The starting design is a helical minibinder of 81 residues, set against a TfoX N-terminal domain-containing protein from Microbacteriaceae.

Target sequence: MTADQAFDLVTASLSDMSIREGRMFGCRTLLSGRKMFAVLYDRRLAVRLGRGSQRMHELASSPAAEEWDPTRRHQPFRDWALVSFELHDEWPDLARVAYEALP

Starting binder sequence: MDEIDLEDVKAMLALGLRQIEELTGGDLTGVIMRELIKEMVKKIKEQLPDISNEDLIEAFMEVVSPEKRPEIRKLLEEAFQ

Predicted complex (target, then binder):
């Protein structure tokens, strides 16, 4: 399975939601209205789980996930987790949690 | 009301700046940078048509290094035209 195929499964798992798939600067994205909550970033899943959320806390103890720091300036986006392909089985649930956590 | 969230805009900008770095090999100056900034602004406004230029500038200033802020602000103002 490729990262793109895993992301296809994420999109399919949310087909009952009011979401749109987009593309931003070469990266596939998922949005609800104007809010982006998931990105396929360098074969990994970036998800907006929210600072302090239970799911973010659980991922903090995993070597297969980290806070997302796409600028590479050691200023991670603390609302976002970057989740490795190793955890691709969890990607659909993580994206659903991120969607449900949108304000 | 779904207000524009600067954290989302900053994520979009980070994707664009990474793409620019890959395309330029890290040399973020000159005419190529001007065109790439224009493309970034265009793509973001396609996604967020209501975004104010002021919010977009604020997001850029938070993600770029302080030393590059005057040049990037100038390129943004050119791109808004």
């Amino acid at each position: 399975m490729t990262a793109d195929q895993a992301f296809d499964l994420v999109t399919a798992s949310l087909s009952d939601m009011s979401i749109r798939e987009g593309r931003m600067f070469g990266c596939r994205t998922l949005l609800s209205g104007r809010k982006m909550f998931a990105v396929l970033y360098d074969r990994r899943l970036a998800v907006r789980l929210g600072r302090g959320s239970q799911r973010m806390h659980e991922l903090a103890s995993s070597p297969a996930a980290e806070e997302w720091d796409p600028t590479r300036r050691h200023q991670p986006f603390r609302d976002w987790a970057l989740v490795s392909f190793e955890l691709h089985d969890e990607w659909p649930d993580l994206a659903r949690v991120a969607y449900e956590a949108l304000p | 009301m779904d207000e524009i969230d600067l954290e989302d805009v900053k994520a979009m900008l980070a994707l664009g700046l990474r793409q620019i770095e890959e395309l330029t090999g890290g040399d973020l100056t000159g005419v190529i940078m001007r065109e790439l900034i224009k493309e970034m602004v265009k793509k973001i406004k396609e996604q967020l048509p209501d975004i104010s230029n002021e919010d977009l500038i604020e997001a850029f200033m938070e993600v770029v290094s302080p030393e590059k802020r005057p040049e990037i602000r100038k390129l943004l103002e050119e791109a808004f035209q």

The binder's first helix lies across the target's Met24, Phe25, Met36, Tyr41, Trp68, Phe77 and Trp80. Its second helix also covers Phe25, while acidic binder residues pair with the target's Arg34 and Arg48. All structures and binding effects described here are computed, not measured.

## Mutant 1: Lys43Ala

Lys43, in the binder's second helix, rests against the target's Phe25. With alanine there, the design ranks worse, and no reliable bound arrangement emerges. The long hydrocarbon stem of lysine may provide cover that a methyl group cannot.

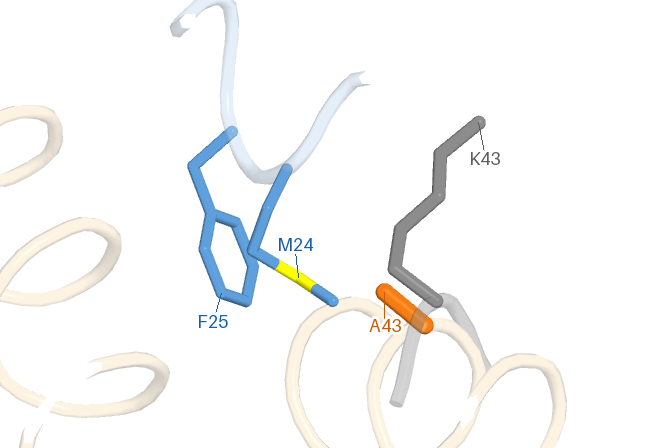
Lys43Ala beside Met24 and Phe25, with the old side chain gray, the new one orange and target residues blue. Here and below, any dashes link polar atoms that lie close in one sampled model; only those that persist from model to model count as bonds in the text.

## Mutant 2: Asp2Glu

Asp2, near the binder's amino terminus, only grazes the target's Arg34. Lengthening it leaves the prediction essentially unchanged. Glutamate keeps the same charge and the same marginal contact, so the starting design stays.

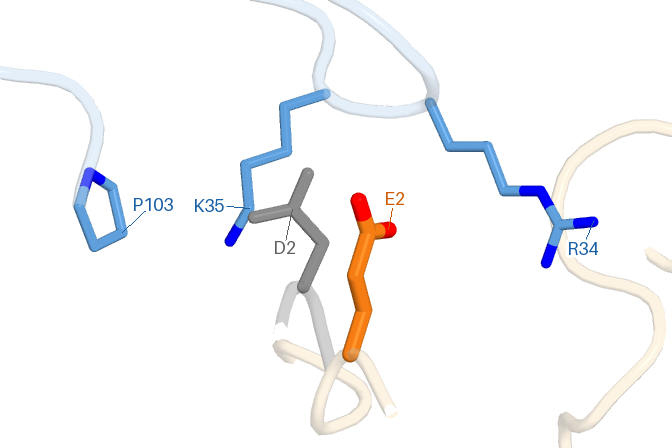
Asp2Glu with the target's Arg34, Lys35 and Pro103.

## Mutant 3: Leu13Ala

Leu13 belongs to the binder's first helix and makes no lasting contact with the target. The mutant ranks about level and is set aside. Alanine makes none either, and small shifts elsewhere appear to matter little.

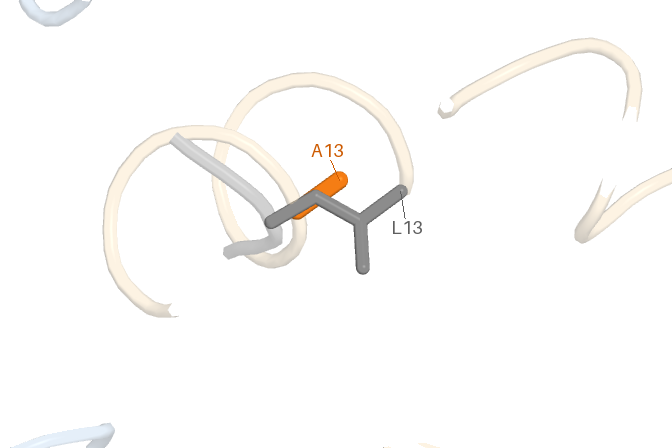
Leu13Ala, with no target residue near enough to draw.

## Mutant 4: Asp8Met

Asp8, in the first helix, forms a salt bridge with the target's Arg48. Methionine comes out ahead in the prediction, making this the best design so far. It lies against the target's Lys35 and Met36, while the binder's Lys10 gains contact with Phe77. A longer, uncharged side chain probably suits this spot better than a short acid.

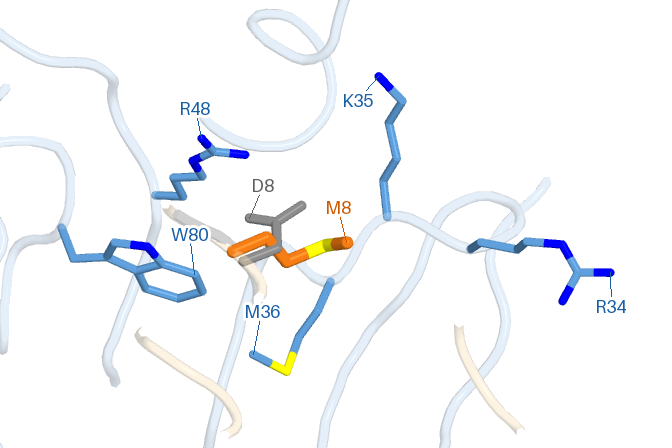
Asp8Met among the target's Arg34, Lys35, Met36, Arg48 and Trp80.

## Mutant 5: Gln47Leu

Gln47, in the second helix, touches the target's Met24 and hydrogen-bonds with Arg20 and Arg34. The predicted effect of leucine is positive, and the swap joins Met8. Leu47 nestles against the target's Leu31 and Arg34. Nonpolar packing seems worth more here than hydrogen bonds, for which water can compete.

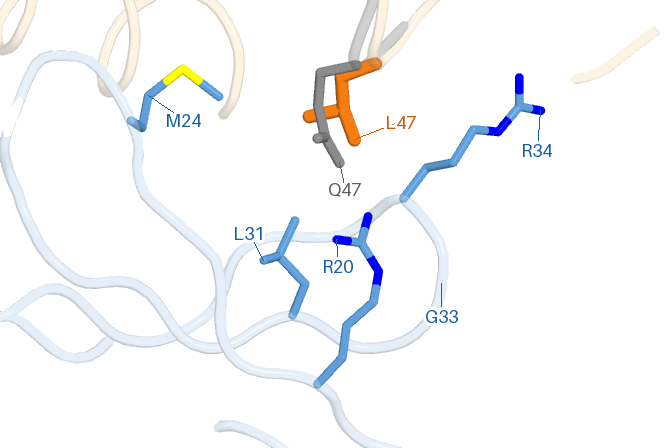
Gln47Leu near the target's Arg20, Met24, Leu31 and Arg34.

## Mutant 6: Glu39Ala

Glu39, also in the second helix, has no persistent partner on the target. Trimming it makes no clear difference to the ranking, and the swap is dropped. Alanine likewise stays clear of the target, which probably explains the indifference.

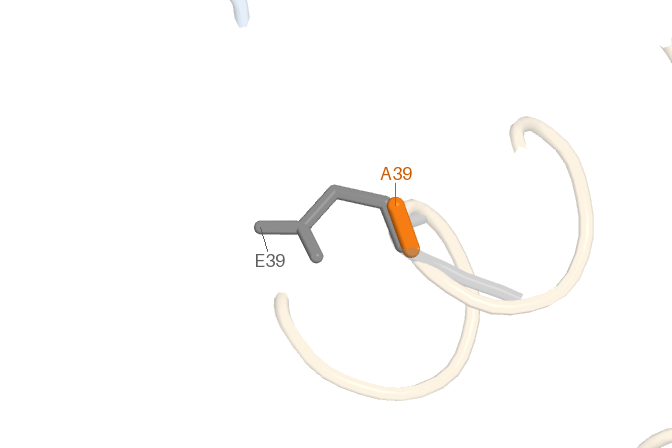
Glu39Ala, with no target residue within drawing range.

## Mutant 7: Met40Gln

The binder's Met40 leans on the target's Phe25. The glutamine mutant is expected to be a much weaker binder and is discarded. Gln40 still reaches the ring, but the binder's Ile44 no longer does. Since the two side chains are similar in size, the likely problem is a polar amide within a hydrophobic cluster.

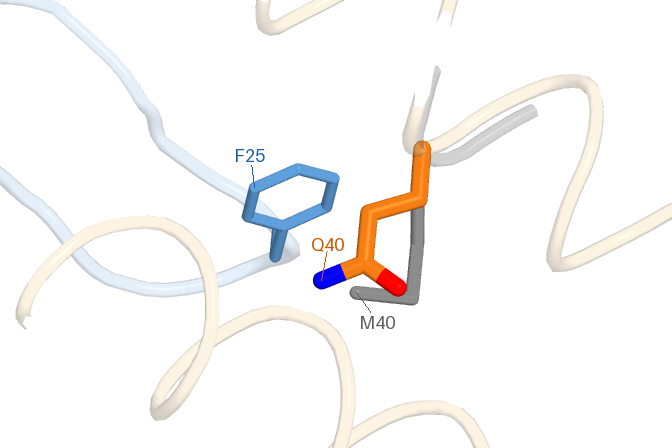
Met40Gln next to the target's Phe25.

## Mutant 8: Ala11Ile

Ala11, in the first helix, faces the target's Phe77 and Trp80. Isoleucine ranks better and is carried forward with Met8 and Leu47. It keeps those partners and extends to the target's Met36 and Trp68, apparently filling an aromatic hollow that alanine leaves partly empty. Nearby, the binder's Glu7 gains a salt bridge with the target's Arg51.

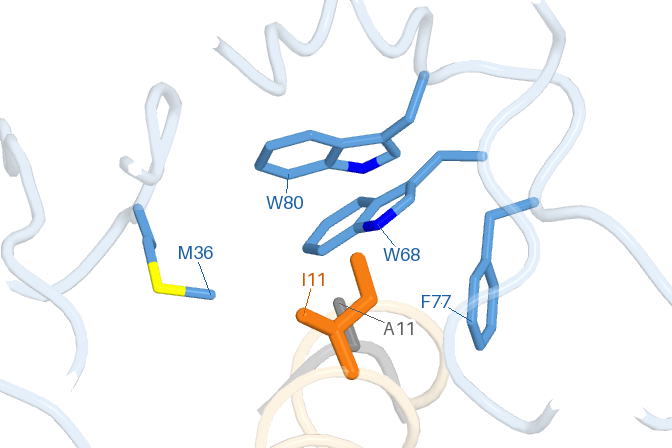
Ala11Ile amid the target's Met36, Trp68, Phe77 and Trp80.

## Mutant 9: Glu7Trp

Besides pairing with Arg51, the binder's Glu7 touches the target's Phe77 and lies against the like-charged Asp79. Tryptophan comes out far behind in the prediction, so glutamate stays. The new ring meets the target's Arg48 and Trp80, but the salt bridge disappears and the binder's Met8 leaves Met36. Lost charge, added bulk or both could be responsible.

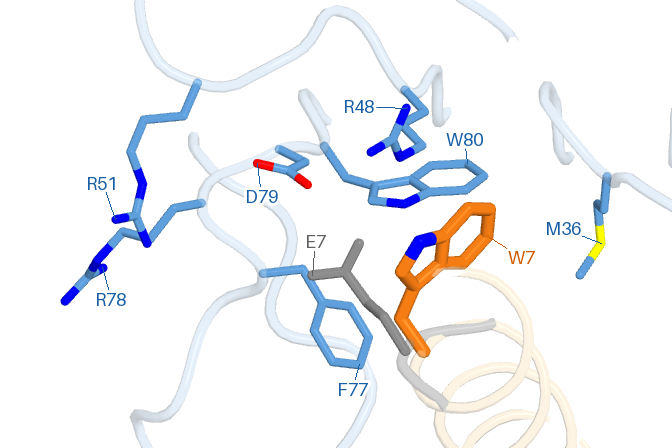
Glu7Trp with the target's Arg48, Arg51, Phe77, Asp79 and Trp80.

## Mutant 10: Met8Gln

The binder's Met8 sits against the target's Lys35 and Met36. With glutamine the predicted effect is neutral, and methionine is retained. Gln8 still touches Met36 and hydrogen-bonds to the target backbone at Arg34 and Met36, though the bridge from Glu7 to Arg51 is lost. The earlier gain over aspartate may therefore reflect length and absence of charge more than hydrophobicity.

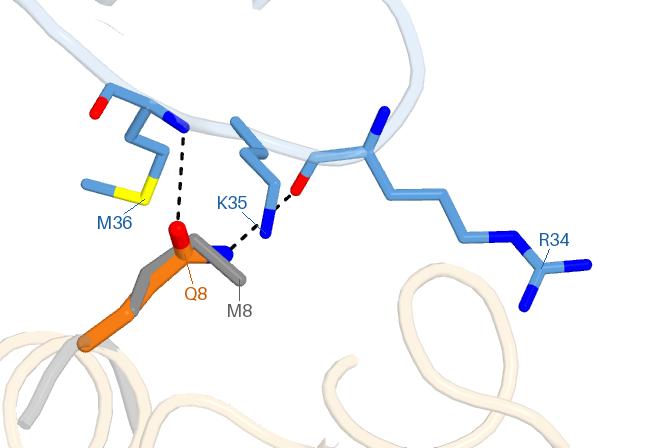
Met8Gln beside the target's Arg34, Lys35 and Met36.

## Mutant 11: Glu7Ala

This swap removes the binder's carboxylate from between the target's Arg51 and Asp79, next to Phe77. The mutant ranks far worse and is not kept. Ala7 touches only Phe77, and the binder's Asp2 and Glu21 also lose salt bridges. With both small and large replacements faring badly, the acid itself probably matters. The Arg51 bridge alone cannot explain this, since Met8Gln loses it without clear cost.

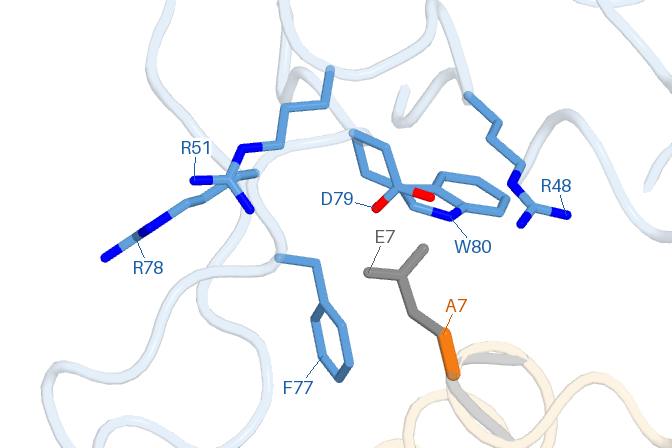
Glu7Ala near the target's Arg48, Arg51, Phe77, Asp79 and Trp80.

## Mutant 12: Glu3Pro + Met12Ile + Gln19Arg

These swaps all lie in the first helix. Glu3 brushes the target's Arg34, Met12 contacts Met24, and Gln19 rests on Phe25 while hydrogen-bonding to its backbone. The combination is expected to be a stronger binder and becomes the best design so far.

Pro3 has no regular target contact, Ile12 spans Met24 and Met36, and Arg19 stays on Phe25 without the hydrogen bond. The binder's Ile4 now reaches the target's Arg48 and Pro103, and Glu7 pairs with Arg48 instead of Arg51. Better packing or a proline-stabilized helix start could contribute, but no single swap can be credited.

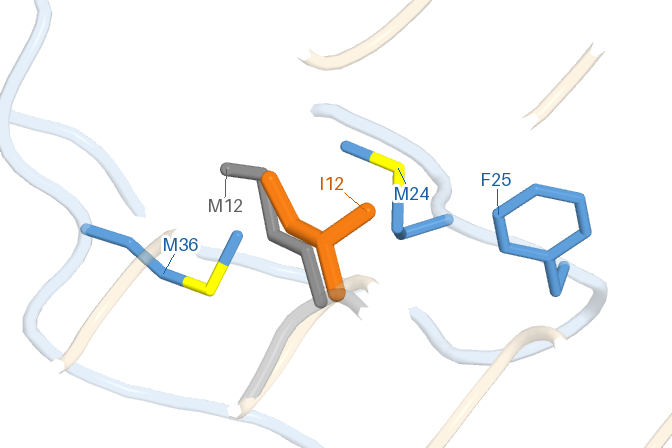
Met12Ile with the target's Met24, Phe25 and Met36.

## Mutant 13: Glu62Thr

Glu62, in the third helix, skims the target's Arg73 and Gln75. Threonine comes out about even in the prediction and is not adopted. Its backbone hydrogen-bonds to Arg73, a peripheral contact that seems to add little.

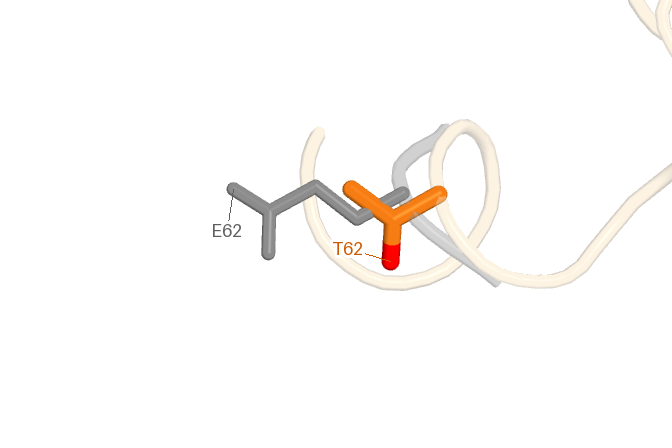
Glu62Thr, with no target residue close enough to appear.

## Mutant 14: Ala14His

Ala14, in the first helix, sits against the target's Pro70 and Thr71. The ranking hardly moves with histidine, so alanine remains. His14 keeps Pro70 and adds packing and a hydrogen bond with the target's Tyr41. Meanwhile the binder's Glu7 trades Arg48 and Trp80 for Arg51 and its surroundings, so gains and losses may cancel.

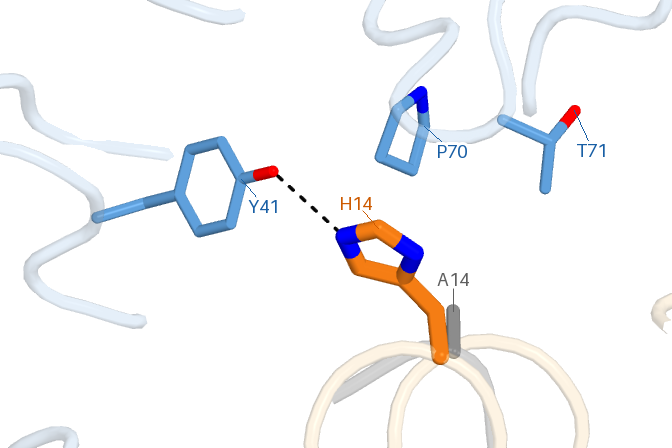
Ala14His by the target's Tyr41, Pro70 and Thr71.

## Mutant 15: Val64Ala

Val64, in a binder loop, makes only glancing contact with the target's Arg73. The predicted effect is negligible, and the swap is left out. Alanine grazes the same residue, and a salt bridge between the binder's Glu21 and the target's Arg72 disappears at no evident cost.

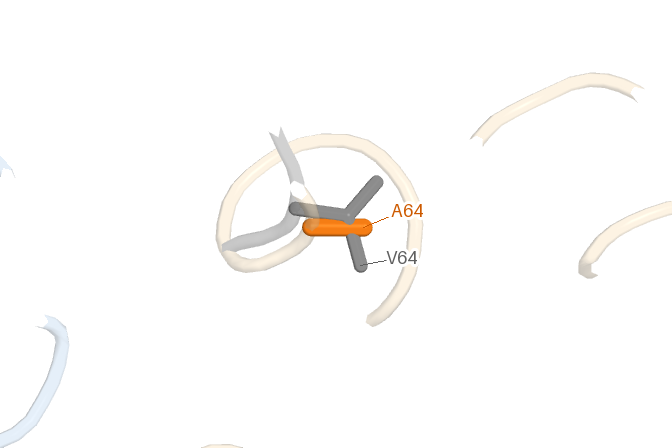
Val64Ala, with no target residue near enough to show.

## Mutant 16: Ile11Tyr + Leu15Met + Gly16Trp

In the first helix, Ile11 contacts the target's Trp68, Phe77 and Trp80. Leu15 lies among Met24, Phe25, Cys27 and Tyr41, and Gly16 just reaches Phe25. Together the swaps rank far worse and are discarded. The prediction gives no dependable placement of the binder, so new contacts cannot be read. Crowding by the added rings is plausible, but the individual effects cannot be separated.

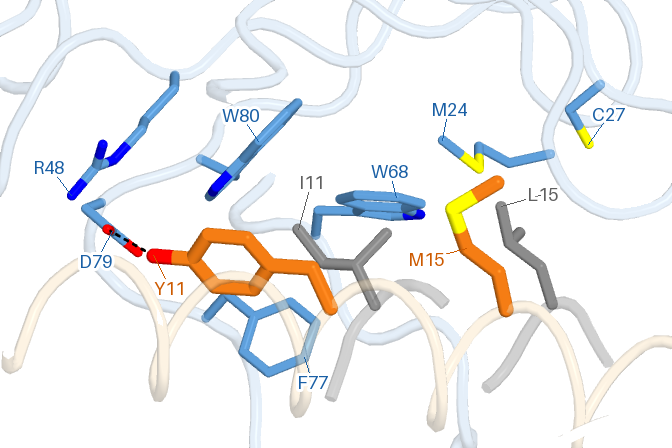
Leu15Met and Ile11Tyr among the target's Met24, Cys27, Trp68, Phe77 and Trp80.

## What the target wants

The best design overall is mutant 12, carrying Glu3Pro + Asp8Met + Ala11Ile + Met12Ile + Gln19Arg + Gln47Leu. It ranks far better than the start, and its interface is predicted with confidence.

Final binder sequence: MDPIDLEMVKIILALGLRRIEELTGGDLTGVIMRELIKEMVKKIKELLPDISNEDLIEAFMEVVSPEKRPEIRKLLEEAFQ

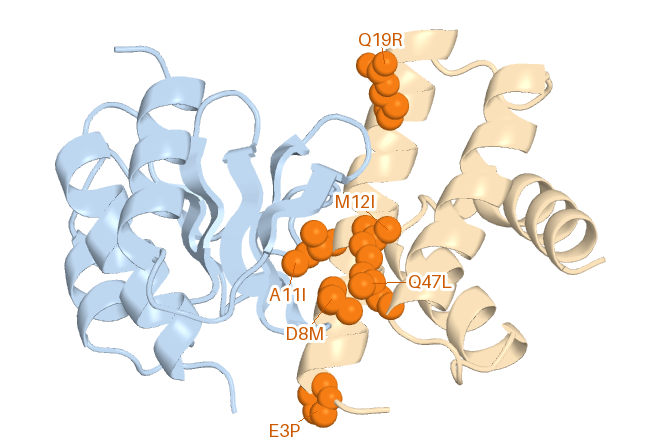
The final complex, with the target pale blue, the binder pale orange and side chains that differ from the start as orange spheres.

The predictions favor a first helix with a nonpolar face. Binder position 11 suits a branched hydrophobic residue against the target's Trp68, Phe77 and Trp80. Ile12 and Leu15 continue this face over the target's Met24, although neither is tested alone. Position 8 does better with a long neutral side chain, methionine or glutamine, than with aspartate. Position 7 favors glutamate within reach of the target's Arg48 or Arg51, despite the nearby Asp79.

On the second helix, the predictions favor methionine at position 40 against the target's Phe25, a long side chain such as lysine at 43, and leucine at 47 against Leu31. They argue against a polar amide at 40, alanine at 43, removing the acid at 7, and combining Tyr11, Met15 and Trp16. The swaps tried at binder positions 2, 13, 14, 39, 62 and 64 make little predicted difference.